Student: The target is a PPOX class F420-dependent oxidoreductase, with this sequence: MASIPESFHDLFERETYAHFATVMPDGTPQVTPVWVDYDVEADRVLVNTARGRRKEQNASRDPKVGLSMVDPDDPYRFVSVRGEVDELTEEGAVEHINELARRYMDAEEYPGLDEEEGARVQIRIRPDDVAAGGAD

The starting minibinder has this sequence: QYFNFDRSANYSAEQIKEVLEYAIEHKSFAALMLGLRQGKKNDPSDEKDIEILQKLMVEALDAIMNQ

Predicted structure:
Amino acid sequence: MASIPESFHDLFERETYAHFATVMPDGTPQVTPVWVDYDVEADRVLVNTARGRRKEQNASRDPKVGLSMVDPDDPYRFVSVRGEVDELTEEGAVEHINELARRYMDAEEYPGLDEEEGARVQIRIRPDDVAAGGAD
Amino acid sequence: QYFNFDRSANYSAEQIKEVLEYAIEHKSFAALMLGLRQGKKNDPSDEKDIEILQKLMVEALDAIMNQ
Repeated sequence: MASIPESFHDLFERETYAHFATVMPDGTPQVTPVWVDYDVEADRVLVNTARGRRKEQNASRDPKVGLSMVDPDDPYRFVSVRGEVDELTEEGAVEHINELARRYMDAEEYPGLDEEEGARVQIRIRPDDVAAGGAD
Repeated sequence: QYFNFDRSANYSAEQIKEVLEYAIEHKSFAALMLGLRQGKKNDPSDEKDIEILQKLMVEALDAIMNQ
């Protein structure tokens, strides 16, 4: 059980990209870049995706995940998380992707949501092991 | 061959479109990050440019991140 150190919370408040690892049916890792968020009160790392995408299918079947992110302005400053998905929920997921679109794209809403095939889902990740390093 | 990546430049709306098209074509994460960052800096006011850039950003995100 671990939490993200407070001195590194800023990485989740900026346009920091993370690499998110999920487990494929054959047990090999899939790693893709994602937008990321952190629910401080709940101590959960958040990833937004949609039903039917590979990372959603992987996380729904096998909750073991990993995530790594590097400060876009300092390549030696990082947060790395090993954890488990404990919830995949559509509740609040549209509101959440719109919040992320404001942060990462400066867009009022995520464009084209009405044209997407799958419903938006928030992946909630309990951090089990956290490594953080570099200037704080 | 390699896209010339210059983070310090201020790109025009047309240049941002080209960067995002490159990101889509080559599944270039670096080009995606550049295009999104430059889109924020550019803050276009032309309604046509705004619509086109947002569409390309979503397409690039789809090609690279929505897997």

Tutor: All structures and outcomes here come from computation rather than laboratory measurement.

Student: What does the binder substitution R7M do?

Tutor: R7 sits in a loop and has no consistent contact with the target in the starting design. The substitution is expected to make little difference, so the start remains the baseline. Methionine finds no regular partner either, which probably explains the indifference.

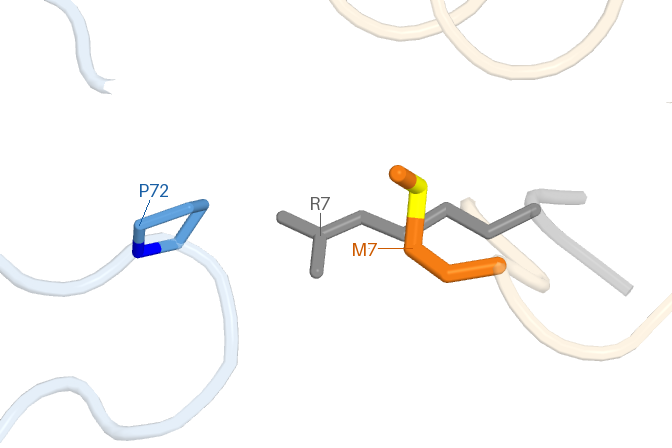
R7M is shown near target P72, with the old side chain in gray, the new one in orange and the target residue in blue. Only one of the repeated predictions is pictured each time, with dashes for its possible hydrogen bonds; the text follows the consensus of the predictions, so the two can differ.

Student: What about R37M, in helix 2?

Tutor: R37 only grazes the target's D73. Methionine here is expected to hurt, and arginine stays. The variant cannot be placed on the target with confidence, so any explanation is tentative, but a positive charge may be useful near that acidic residue.

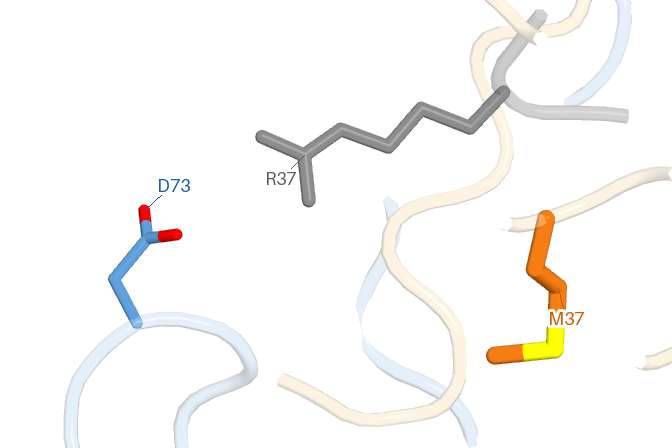
R37M is shown with target D73, the variant superimposed on the earlier design's pose.

Student: How does F29L fare, in the same helix?

Tutor: F29 rests against the target's Y17 and P33. Leucine is expected to help, and this variant becomes the baseline. L29 touches the same pair, while binder L36 gains contact with target M105, and binder Q67 with target T32. A smaller hydrophobic side chain may let the binder settle more closely against the surface.

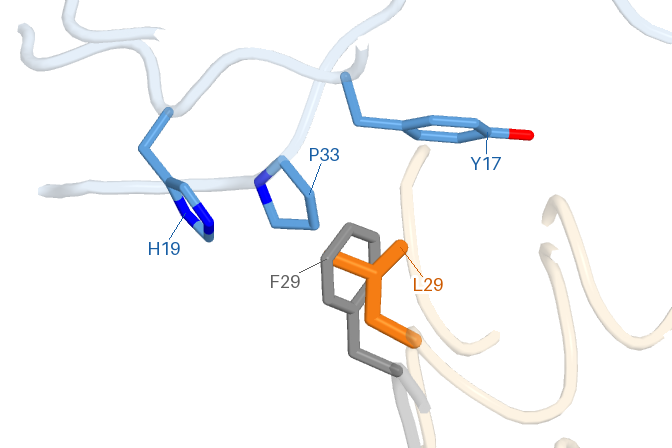
F29L is shown with target Y17, H19 and P33.

Student: And going smaller still, with L29S?

Tutor: That replaces the leucine lying against target Y17 and P33, and it is expected to hurt badly. The baseline keeps L29. No reliable bound arrangement emerges for the variant. Serine is probably too short and polar to cover the nonpolar rings of tyrosine and proline.

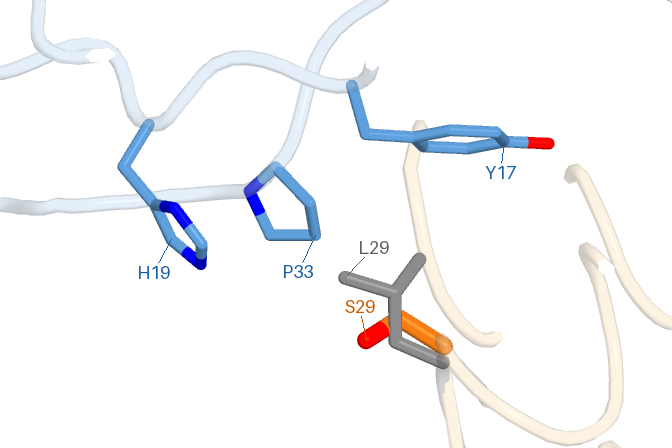
L29S appears beside target Y17, H19 and P33.

Student: What happens with L61W, in helix 3?

Tutor: In the baseline, L61 nestles against the target's W35, M105 and Y110. Tryptophan is expected to hurt a great deal and is not carried forward. Where this variant would sit is uncertain, but the bulky indole plausibly cannot fit among those three large side chains.

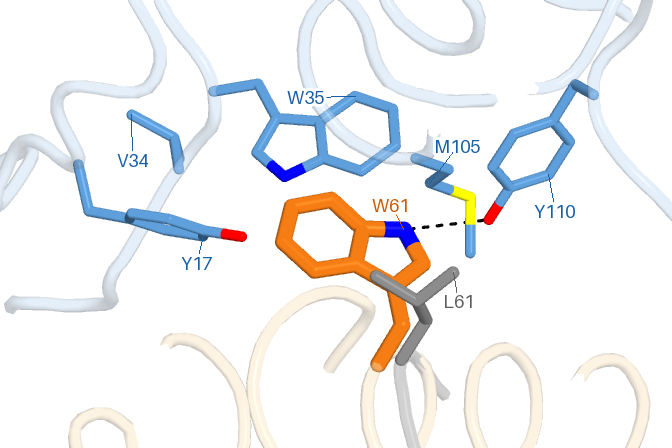
L61W is shown among target Y17, V34, W35, M105 and Y110.

Student: How about L61T?

Tutor: Starting from the same leucine against target W35, M105 and Y110, threonine is expected to neither help nor hurt, so the baseline stands. T61 only brushes those three residues, and binder K40 loses its packing against target M105. The position seems to tolerate a small side chain much better than an oversized one.

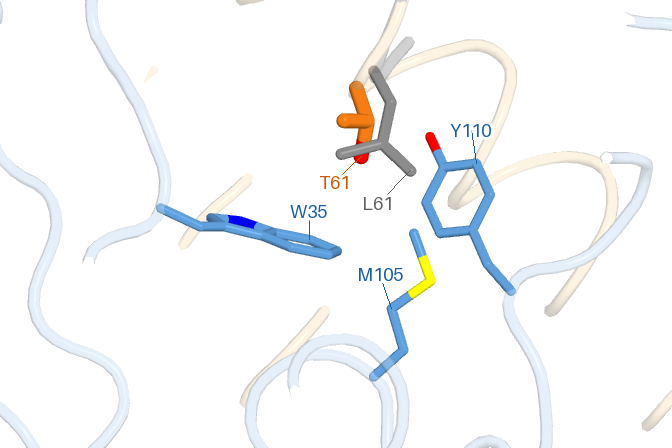
L61T is drawn with target W35, M105 and Y110.

Student: And L61I, which keeps leucine's size?

Tutor: This reshapes the side chain that meets target W35, M105 and Y110. It is expected to help, so I61 joins L29 in the baseline. Isoleucine packs against W35 alone, and binder L36 loses its contact with target M105, so the contacts do not explain the gain. Perhaps branching near the backbone suits this spot, with isoleucine supplying hydrophobic bulk that the similarly branched threonine lacks.

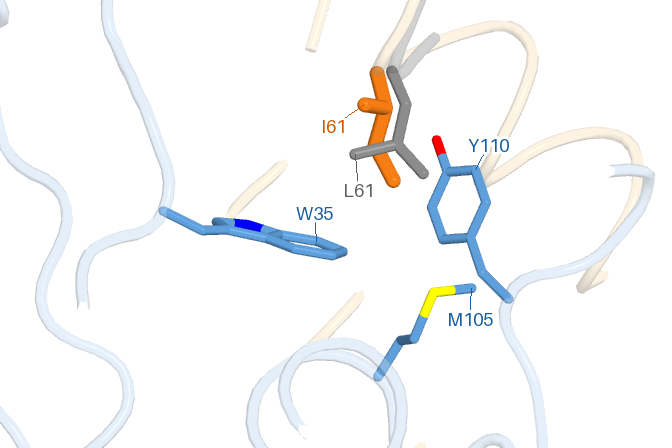
L61I is shown beside target W35, M105 and Y110.

Student: Back in helix 2, what does R37K do?

Tutor: In the current baseline, R37 forms salt bridges with the target's E15 and D73. Lysine is expected to leave things about the same, and R37 is retained. K37 has no persistent target contact. Since methionine is unfavorable here, albeit in an earlier baseline, a positive charge near these acids may matter more than particular salt bridges.

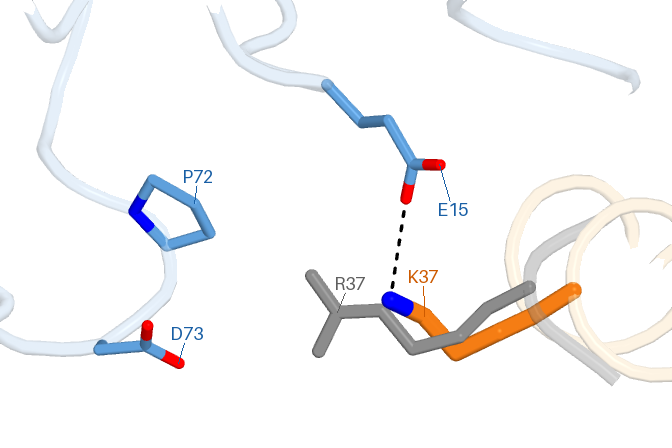
R37K appears with target E15, P72 and D73.

Student: What if M33A trims a side chain on that helix?

Tutor: M33 leans on the target's Y17. No real change is expected from alanine, and the baseline keeps methionine. A33 still reaches Y17, and binder L36 regains contact with target M105. The helix apparently passes close enough to the tyrosine that a methyl group suffices.

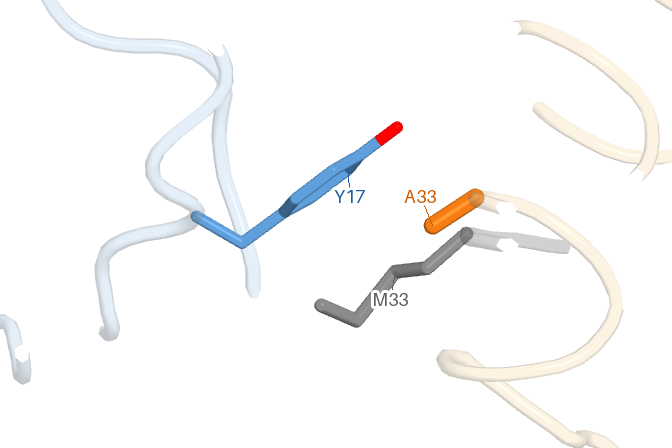
M33A is shown next to target Y17.

Student: How does M57F do, in helix 3?

Tutor: M57 lies against the target's M105. Phenylalanine is expected to hurt, so M57 stays. The ring still touches M105, as binder L36 now does too, but binder R37 loses its salt bridge to target E15. A rigid ring in place of a flexible chain may shift the binder enough to disturb that pairing.

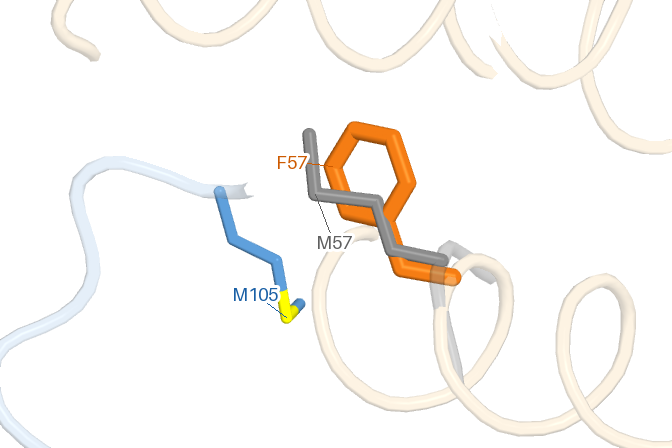
M57F is drawn with target M105.

Student: What about M65L, farther along the helix?

Tutor: M65 touches the target's Y17, P33, V34 and W35, and its backbone hydrogen-bonds to target K55. This substitution is expected to hurt and is set aside. Leucine loses V34 while keeping the other contacts, and binder I61 picks up target M105. Methionine's longer, unbranched chain probably reaches farther into this hydrophobic patch.

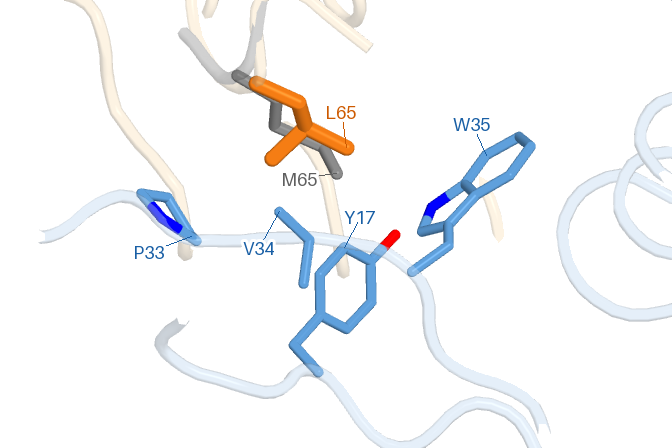
M65L is shown with target Y17, P33, V34 and W35.

Student: And a larger residue there, with M65W?

Tutor: The methionine spanning target Y17, P33, V34 and W35 gives way to a double ring, which is expected to hurt severely. M65 remains. The variant has no trustworthy placement on the target. Taken with leucine, this suggests a space that accommodates a long, slender side chain but little extra width.

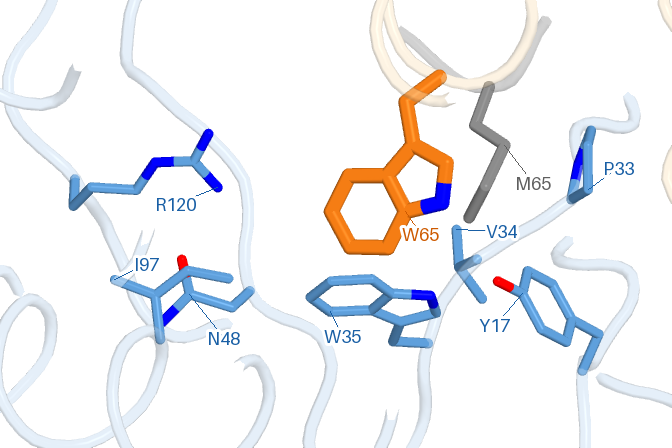
M65W appears among target Y17, P33, V34, W35, N48, I97 and R120.

Student: What does L29I do in helix 2?

Tutor: L29 sits against target Y17 and P33. Its isomer is expected to hurt, so leucine stays. I29 touches both residues too, leaving the difference unexplained by contacts. Branching next to the backbone may fit this surface or this helix less well. The same swap is favorable at binder position 61, so the preference looks local.

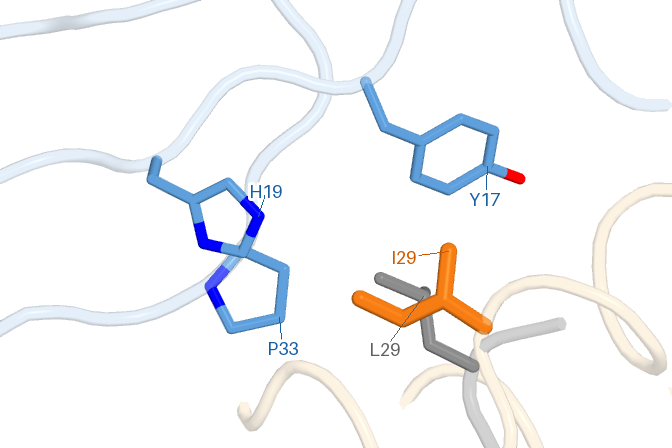
L29I is drawn beside target Y17, H19 and P33.

Student: How about V58Y, in helix 3?

Tutor: V58 contacts the target's P111. Tyrosine is expected to be roughly neutral, and the baseline keeps valine. Y58 spreads over target Y110, P111 and G112 and hydrogen-bonds to target E116. Binder Q67 gains a backbone-to-backbone hydrogen bond with target K55, while binder Q54 loses contact with P111. That loss, or the cost of stripping water from polar groups, may offset the added contacts.

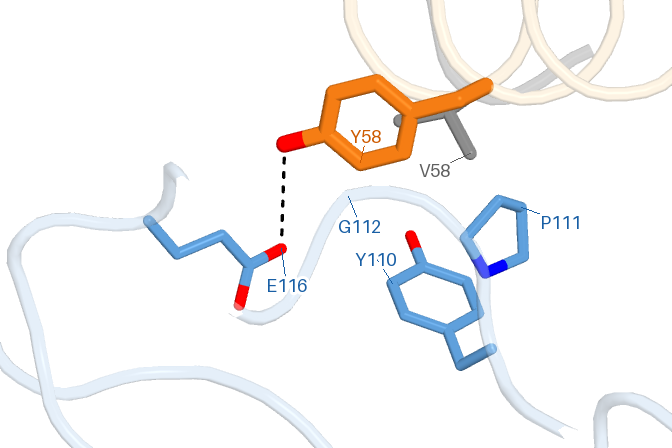
V58Y is shown with target Y110, P111, G112 and E116.

Student: What happens with Q67Y, at the binder's C terminus?

Tutor: In this baseline, Q67 rests on target W35 and hydrogen-bonds to the backbones of target W35 and N48, while its own backbone bonds to target T49, R53 and R120. The substitution is expected to have little effect, and Q67 stays. Y67 makes only a backbone hydrogen bond to target Q30. The terminus may be mobile, so that its modelled contacts count for little.

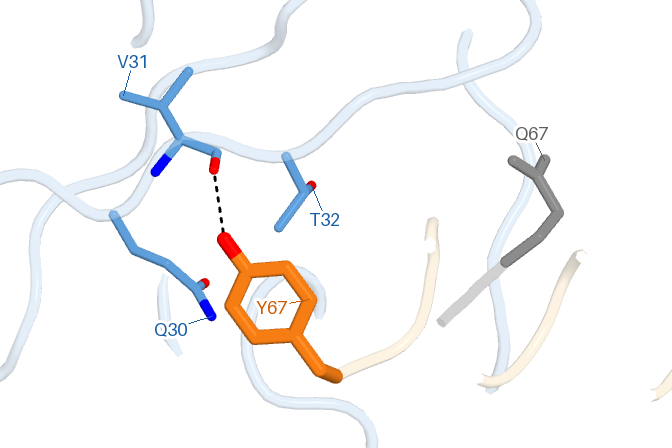
Q67Y is shown with target Q30, V31 and T32, the old binder superimposed on the new pose.

Student: What about D43R, in a binder loop?

Tutor: D43 sits close to the target's D106, putting two negative charges together. Arginine is expected to help greatly, and this variant becomes the baseline. R43 forms a salt bridge with D106 and hydrogen-bonds to its backbone, and binder Q67 gains a backbone-to-backbone hydrogen bond with target K55. The likely reason is that one substitution both removes a repulsion and adds an attraction.

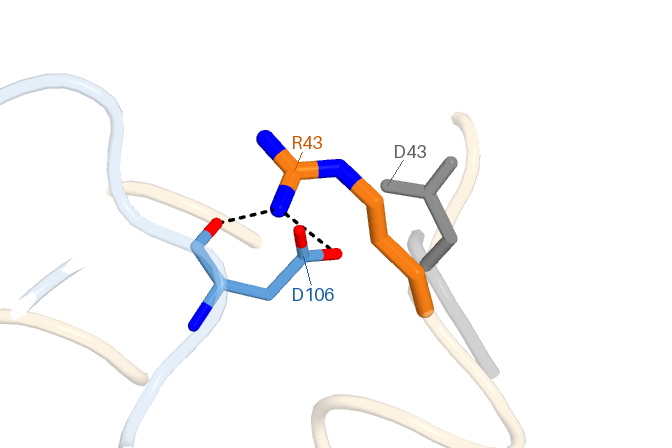
D43R is drawn with target D106.

Student: Which design comes out best overall?

Tutor: The one carrying F29L/D43R/L61I. It is predicted to be far better than the start, with a confidently modelled interface. Its sequence is: QYFNFDRSANYSAEQIKEVLEYAIEHKSLAALMLGLRQGKKNRPSDEKDIEILQKLMVEAIDAIMNQ

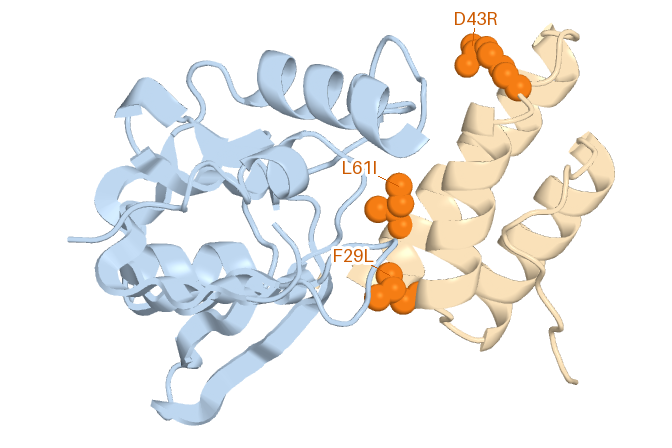
The whole final complex is shown with the target in pale blue, the binder in pale orange and the side chains that differ from the start as orange spheres.

Student: So what does this target want from a binder?

Tutor: The predictions favor carefully shaped hydrophobic side chains on the binder: leucine at 29 against target Y17 and P33, isoleucine at 61 against target W35, methionine at 65 across target Y17, P33, V34 and W35, and methionine at 57 against target M105. Around these they favor positive charge facing the target's acids, above all arginine at 43 beside target D106, along with arginine or lysine at 37 near target E15 and D73.

In the best design, binder K40 also pairs with target E15, though no variant tests it, and binder R7 pairs with target D73, though replacing it in the start changes little. Binder positions 33, 58 and 67 tolerate the substitutions tried, and extra contacts alone do not guarantee a gain.

The predictions argue most strongly against tryptophan at 61 or 65, serine at 29, and an aspartate at 43 facing target D106. They also disfavor phenylalanine at 29 or 57, isoleucine at 29, leucine at 65, and uncharged methionine at 37.